# Shaping an antibody Fv against a thioredoxin family protein

The surface this antibody covers is made of two helical stretches and the loops beside them, where exposed hydrophobic side chains lie among charged ones. It belongs to a thioredoxin family protein from an Acholeplasmataceae bacterium. Every structure and outcome here comes from computation, and none has been checked by experiment.

Target sequence: MVNMITYLNSLNYNKEVTLNKKRVILLFTASWCLACDEILPKYEQWAKRYSNKLEFKIVDMHKNKRIVKKYDVASSLTFLIIENKTVINRFAGMQTDETFDYFINRK

Starting antibody: VH: QVQLVQSGAEVKKPGSSVKVSCKVSGGSLRRYAMNWVRQAPGQGLEWMGRIIPTRGKTNYAQKFQGRVTITADESTSTAYMELSSLRSEDTAVYYCARRHYSTQGDIWGQGTMVTVSS VL: DIQMTQSPSSLSASVGDRVTITCQASQDIFIALNWYQHKPGKAPNLLISDARILLTGVPSRFSGSGSGTHFTFTISSLQPEDIATYYCQHIFDKNSVTFGQGTKLEIK

A model of the two together, with the target as the first chain:
Amino acid sequence: MVNMITYLNSLNYNKEVTLNKKRVILLFTASWCLACDEILPKYEQWAKRYSNKLEFKIVDMHKNKRIVKKYDVASSLTFLIIENKTVINRFAGMQTDETFDYFINRK
Amino acid sequence: QVQLVQSGAEVKKPGSSVKVSCKVSGGSLRRYAMNWVRQAPGQGLEWMGRIIPTRGKTNYAQKFQGRVTITADESTSTAYMELSSLRSEDTAVYYCARRHYSTQGDIWGQGTMVTVSS
Amino acid sequence: DIQMTQSPSSLSASVGDRVTITCQASQDIFIALNWYQHKPGKAPNLLISDARILLTGVPSRFSGSGSGTHFTFTISSLQPEDIATYYCQHIFDKNSVTFGQGTKLEIK
């Protein structure tokens, strides 16, 4: 099964994150982020590979300032892993397959 | 140690073109953006545009659209900026700058003086 | 186009002083703002990205704050080597990058 990446907004945030019983990963992007065009294909590949572990979401920072403030996200290319309304991991920057696997499997 | 080495100063006539080179010594263009910024005498810094060499993607400031062409040669680790239809107000120091698109920091070239006079 | 207005255009301060420079954007750019230092005879140097992220190797006396349209750059205790012109730069859109006009900082 292939999980589609969901782009978060004010209308779907509660359904996709707050009320979601599955583990969710959020990737914060921005229009000024040069690396964001490079990360998206990788993120899609990871969404397929880890579909049984995580639901994959994207947050455009400028369009979702409330979400950015809620999690105190300082920059684009920030990843948050959320389970039961709690951020259980946070990491940032470009990732390899190996580093991404490490971070999503760490408590 | 990585350095950006630019081509030497140029004196040009109005209506001509200039092509400034920026060679990355001790490094590469892979996973970096190459920006071009100029400073006219007594003026501030002005962004002209950039290239992302691995994607061949360019962005130009609206002011220079149609007059500036930014290119890169990955085999020589060199970026180029060509400005056409030169005018006296194009007299400036032209800088190249390399920035990794997923990390902090940038490295700048030494600058190239371009003087446009009749 | 997004205009960036810095204040002041120049200032003189003594070693040890707290220095504050502001930058105003003509529209909301959220946190898409950088601060550069340009010392005489040197190339420009990026100090702060995304309004408040201090670059590696940049002394901790430098800081940035703000979001939206109003941004502040601070040197907590001015040092002689901080003589430079300082620029804010918005990066809000990949196709629209603008520097402020600069603030020339001198030592009394």

Residues are numbered sequentially along each chain, and the antibody's are marked heavy or light. Each candidate is built from the current lead and compared with it, beginning with the starting antibody.

## 1. Heavy Ser102→Trp + light Asp93→Asn

Heavy Ser102, in CDR-H3, rests against target Met94, while light Asp93, in CDR-L3, makes no lasting contact. The pair gives a predicted gain and becomes the current lead.

The tryptophan reaches target Ala35 and Leu77 as well as Met94, although heavy Arg50 loses touch with target Leu34. Covering more hydrophobic surface may help, but light Asn93, still without a partner, removes a charge and could also contribute.

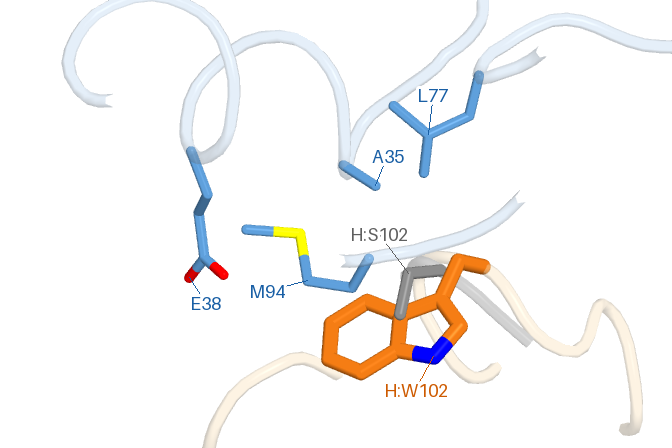
Heavy Ser102→Trp beside target Ala35, Glu38, Leu77 and Met94, with the old side chain gray, the new one orange and target residues blue. These views use one predicted model apiece and draw its polar contacts as dashes; only those that persist from model to model count as bonds in the text.

## 2. Light Ala32→Trp + light Ile91→Val

These residues, in CDR-L1 and CDR-L3, both lie against target Trp32. Predicted affinity decreases sharply.

The model cannot place this antibody reliably. A bulky ring may crowd the target's tryptophan while the shorter valine withdraws support, but the effects cannot be separated.

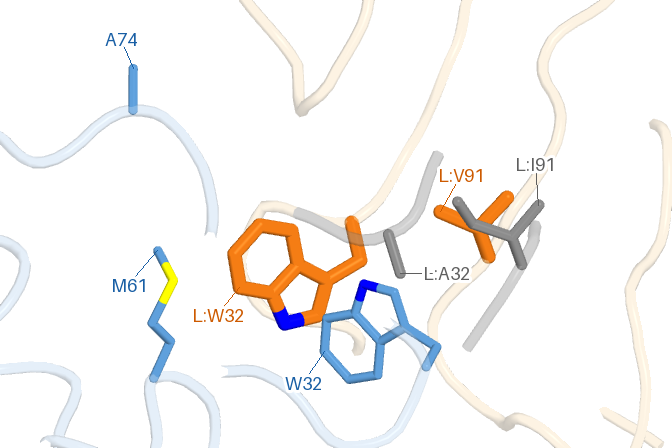
Light Ala32→Trp + light Ile91→Val near target Trp32, Met61 and Ala74.

## 3. Light Asp50→Leu + light Arg52→Leu

In CDR-L2, light Asp50 grazes target Trp32, Ala74 and Ser75. Light Arg52 forms a salt bridge with target Asp72 and leans on Ala74. The candidate comes out far behind in the prediction.

No dependable binding arrangement emerges. Leucine can form neither a salt bridge nor a side-chain hydrogen bond, so it probably suits this partly polar loop of the target poorly.

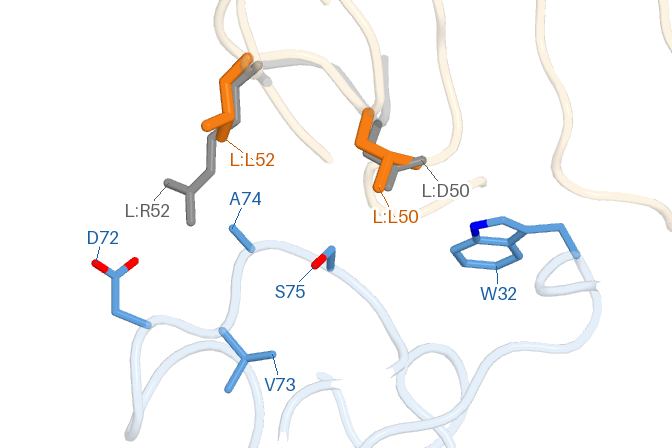
Light Asp50→Leu + light Arg52→Leu, overlaid on the lead's pose near target Trp32, Asp72, Ala74 and Ser75.

## 4. Heavy Ile52→Glu

Heavy Ile52, in CDR-H2, just brushes target Leu34. Its replacement brings a large predicted loss.

The glutamate sits close to target Asp37, and heavy Trp102 parts from target Ala35. Repulsion between the carboxylates is the likely cause: even a position with little contact can be sensitive to charge.

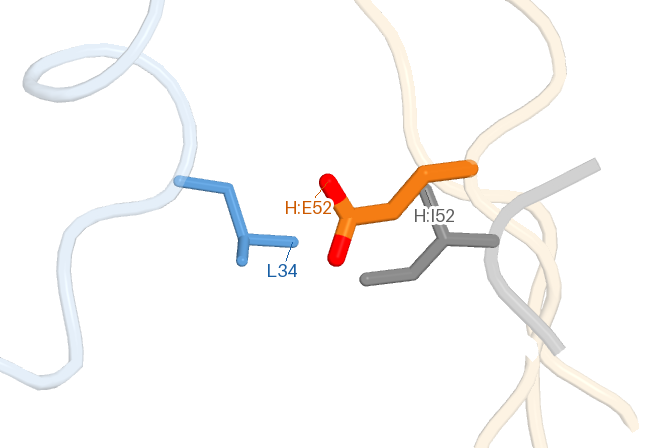
Heavy Ile52→Glu beside target Leu34.

## 5. Heavy Tyr101→Arg

Heavy Tyr101, in CDR-H3, lies along target Leu34, Ala35 and Glu38. The modelled interaction gets much weaker.

The antibody's placement becomes uncertain. Arginine might seem a good partner for target Glu38, but the neighboring leucine and alanine probably call for a less polar side chain.

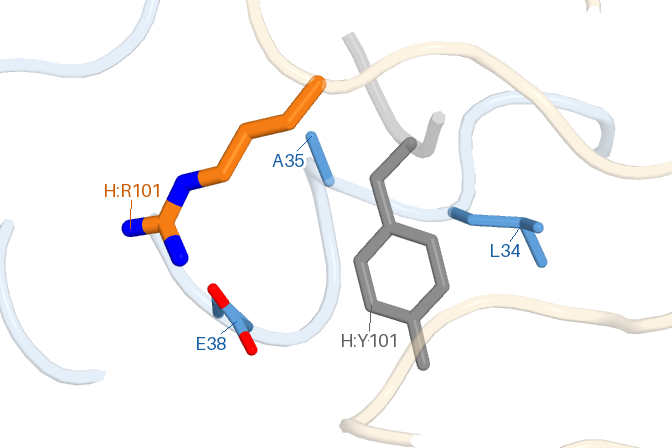
Heavy Tyr101→Arg, overlaid on the lead's pose at target Leu34, Ala35 and Glu38.

## 6. Heavy Trp102→Asn

Heavy Trp102 covers target Ala35, Leu77 and Met94. The replacement is predicted to be damaging.

Asparagine only skims target Gly93 and Met94, though heavy Arg50 regains target Leu34. An amide may be a poor match for this largely nonpolar patch.

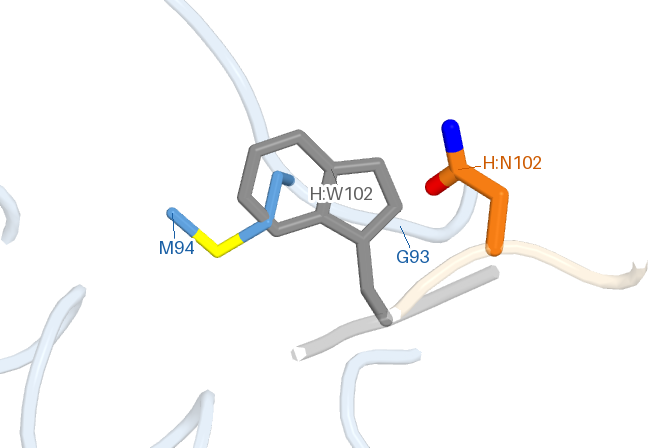
Heavy Trp102→Asn near target Gly93 and Met94, with the lead overlaid on the new pose.

## 7. Heavy Ala33→Thr + heavy Trp102→Ser

Heavy Ala33, in CDR-H1, lightly touches target Leu34, and heavy Trp102 spans target Ala35, Leu77 and Met94. The pair is predicted to be tolerated, with little net change, and the current lead stays.

Threonine remains at the edge of target Leu34, and serine only grazes target Ala35. Meanwhile, light Asp28 gains a hydrogen bond to target His62, and light Lys94 meets target Trp32. These contacts may compensate, so a large ring at heavy 102 appears dispensable in some settings.

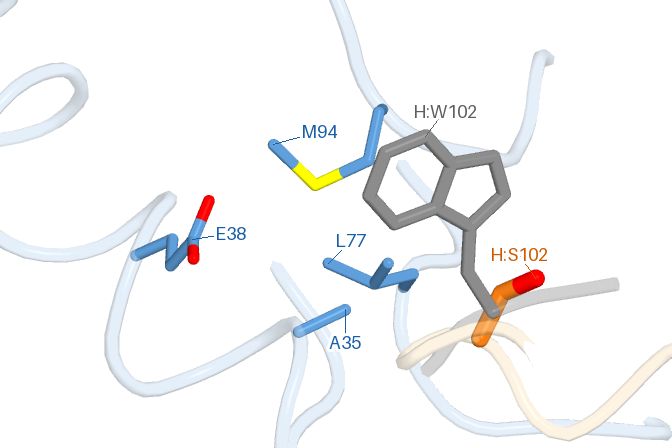
Heavy Trp102→Ser near target Ala35, Glu38, Leu77 and Met94.

## 8. Light Ile91→Leu

Light Ile91 presses against target Trp32. With leucine in its place, predicted affinity decreases.

The new side chain scarcely reaches the ring. Since the two residues are isomers, the difference probably lies in shape, with isoleucine's branch near the backbone fitting more closely.

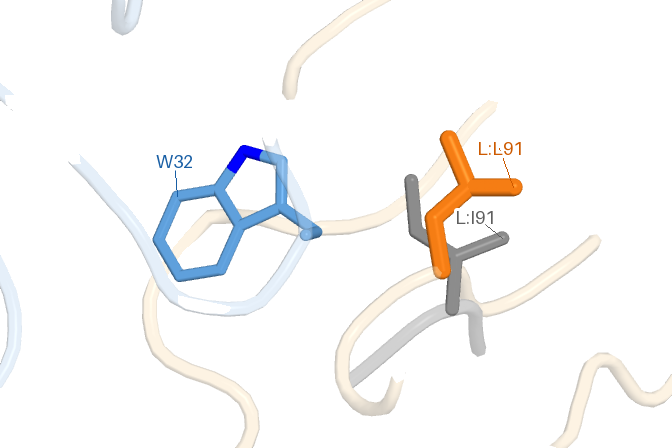
Light Ile91→Leu beside target Trp32.

## 9. Heavy Gln104→Asn

Heavy Gln104, in CDR-H3, has no persistent partner on the target. The shorter amide is predicted to be advantageous, and this candidate becomes the current lead.

Asparagine also stays clear of the target, so contacts do not explain the result. An effect on loop shape is one possibility.

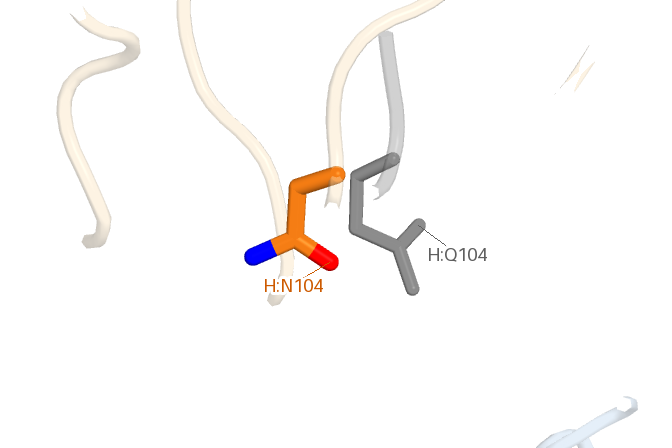
Heavy Gln104→Asn, with no target residue near enough to draw.

## 10. Light Phe30→Leu + light Ile31→Thr

In CDR-L1, light Phe30 nestles among target Trp32, Met61, His62, Lys65 and Val68, while light Ile31 adjoins target Trp32. The result is a predicted loss.

Leucine keeps only target Met61 and Lys65, and threonine hydrogen-bonds to the backbone of target Ala74. Light Asp28 shifts its salt bridge from target Lys65 to Lys69, while heavy Trp102 and light Ile53 lose target Leu77 and Ala74, respectively. The new polar contacts apparently cannot repay the lost hydrophobic cover.

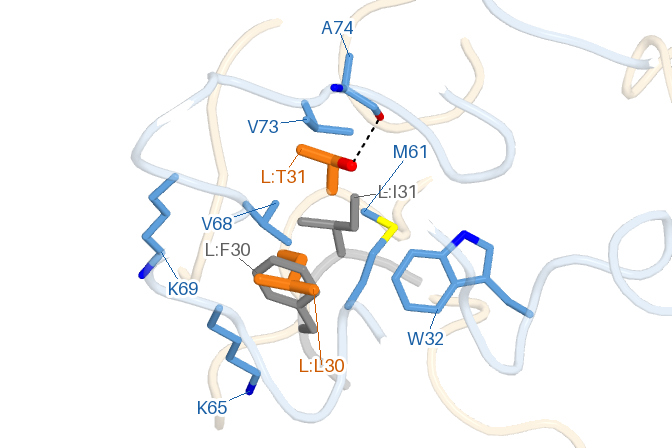
Light Phe30→Leu + light Ile31→Thr among target Trp32, Met61, Lys65, Val68 and Ala74.

## 11. Heavy Ala33→Leu + heavy Arg50→Asp

Heavy Ala33 lies at the fringe of target Leu34, and heavy Arg50, in CDR-H2, rests against it. This candidate falls behind in the prediction.

The new leucine does engage target Leu34, but the aspartate finds no partner, and heavy Trp102 loses target Leu77. Reversing a charge on the side facing target Asp37 and Glu38 may outweigh the added packing.

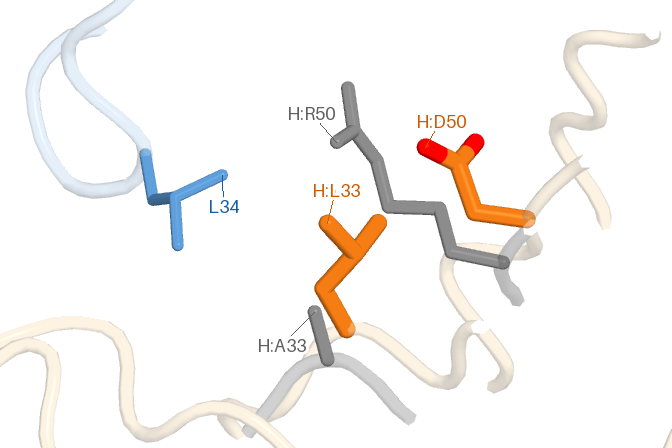
Heavy Ala33→Leu + heavy Arg50→Asp around target Leu34.

## 12. Heavy Arg55→Gln + heavy Tyr101→Arg

Heavy Arg55, in CDR-H2, forms a salt bridge with target Asp37, and heavy Tyr101 contacts target Ala35 and Glu38. The pair is predicted to be severely damaging.

Glutamine makes no lasting contact, and the new arginine merely grazes target Thr96. Heavy Trp102 leaves its hydrophobic patch, although heavy Arg31 reaches target Glu38. Because heavy Tyr101→Arg alone already gives a large predicted loss, the cost of removing the salt bridge remains unknown.

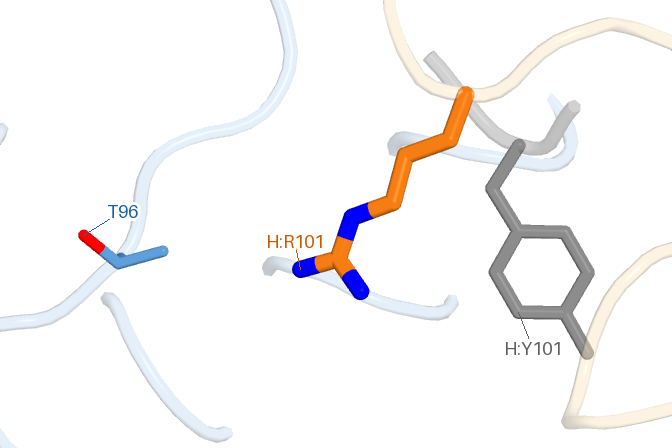
Heavy Tyr101→Arg near target Thr96, with the lead overlaid on the new pose.

## 13. Light Ile31→Val + light Ala32→Lys

Both original residues flank target Trp32. Predicted affinity drops steeply.

The model finds no convincing way to dock this candidate. Together with candidate 2, this suggests little room at light 32, although each enlargement comes with another replacement.

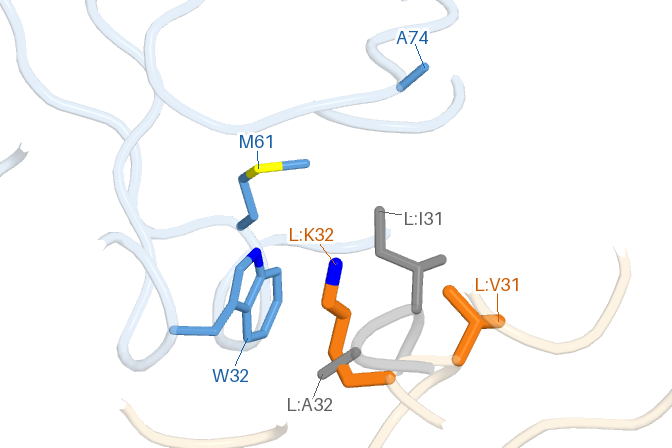
Light Ile31→Val + light Ala32→Lys near target Trp32, Met61 and Ala74.

## 14. Heavy Ser28→Ile

Heavy Ser28, in CDR-H1, makes no regular contact with the target. The modelled interaction becomes far weaker.

Isoleucine makes none either, yet the interface shifts. Heavy Trp102 trades target Ala35 and Leu77 for Thr96, heavy Tyr101 reaches target Met94, and light Phe30 loses target Val68. The effect seems indirect, and the contacts do not reveal its origin.

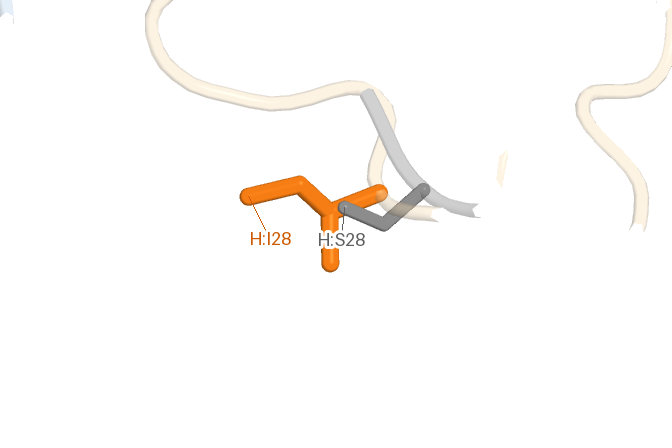
Heavy Ser28→Ile, with the lead overlaid on the new pose and no target residue close enough to draw.

## 15. Light Phe30→Gln + light Ile31→Trp

Light Phe30 sits between target Trp32 and the helical stretch from Met61 to Val68, and light Ile31 also touches that tryptophan. A large predicted loss follows.

The complex has no well-defined pose. Glutamine gives up the aromatic surface and the new tryptophan may crowd its neighbors, so either could be responsible.

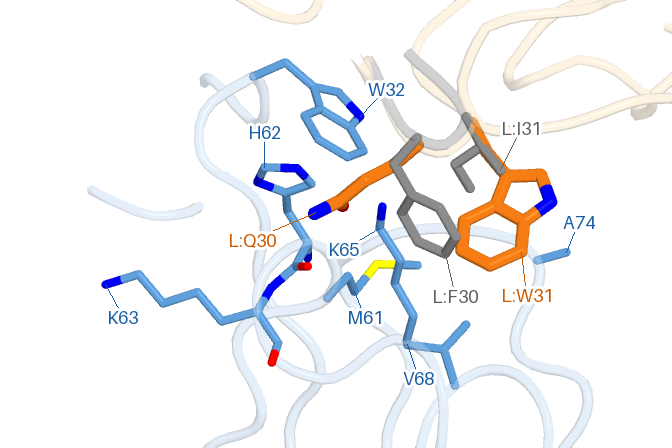
Light Phe30→Gln + light Ile31→Trp, overlaid on the lead's pose near target Trp32, Met61, His62, Lys65 and Val68.

## 16. Heavy Tyr101→Leu + light Ile53→Val

Heavy Tyr101 lies against target Ala35 and Glu38, and light Ile53, in CDR-L2, against target Ala74. The candidate comes out ahead in the prediction and becomes the current lead.

Leucine settles against target Leu34, while valine keeps target Ala74. Heavy Arg55 gains a salt bridge to target Glu38, and heavy Trp102 hydrogen-bonds to that glutamate while losing target Leu77. A smaller hydrophobic residue may free Glu38 for polar partners, though neither replacement is tested alone.

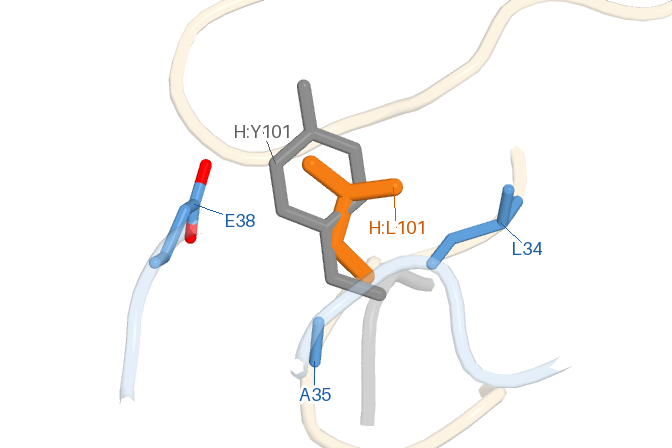
Heavy Tyr101→Leu beside target Leu34, Ala35 and Glu38.

## What the target asks of a binder

Candidate 16 is the best design overall, carrying heavy Tyr101→Leu + heavy Ser102→Trp + heavy Gln104→Asn + light Ile53→Val + light Asp93→Asn. It shows a large predicted gain over the start, and its interface is modelled with moderate confidence.

Final antibody: VH: QVQLVQSGAEVKKPGSSVKVSCKVSGGSLRRYAMNWVRQAPGQGLEWMGRIIPTRGKTNYAQKFQGRVTITADESTSTAYMELSSLRSEDTAVYYCARRHLWTNGDIWGQGTMVTVSS VL: DIQMTQSPSSLSASVGDRVTITCQASQDIFIALNWYQHKPGKAPNLLISDARVLLTGVPSRFSGSGSGTHFTFTISSLQPEDIATYYCQHIFNKNSVTFGQGTKLEIK

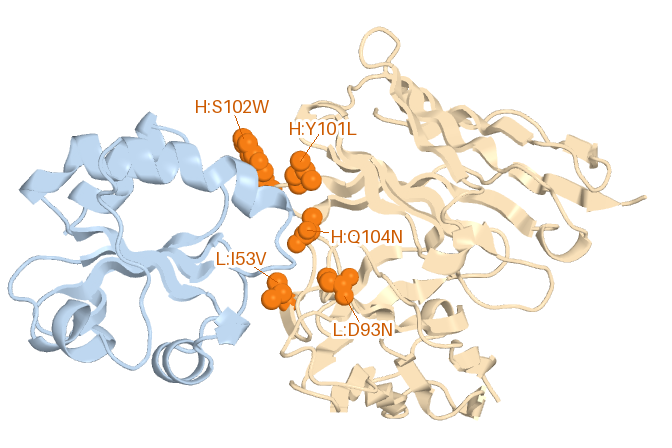
The final complex, with the target pale blue, the antibody pale orange and side chains that differ from the start as orange spheres.

The predictions favor a close hydrophobic fit around target Trp32: aromatic light Phe30 and Phe92, branched light Ile31 and Ile91, and small light Ala32. Target Leu34 suits the nonpolar surfaces of heavy Ile52 and Leu101, helped by heavy Arg50. Heavy Trp102 covers target Met94, although serine is tolerated there alongside heavy Thr33.

Around these contacts, the favored design matches charges. Heavy Arg55 meets target Asp37 and Glu38, light Lys94 meets target Asp37, light Arg52 meets target Asp72, and light Asp28 meets target Lys65. Away from the interface, the predictions prefer asparagine to glutamine at heavy 104 and serine to isoleucine at heavy 28.

They disfavor acidic residues facing target Asp37, arginine at heavy 101, asparagine at heavy 102 and leucine at light 91. On the evidence of paired replacements, they also argue against enlarging light 32, removing the ring at light 30, or making light 50 and 52 both hydrophobic.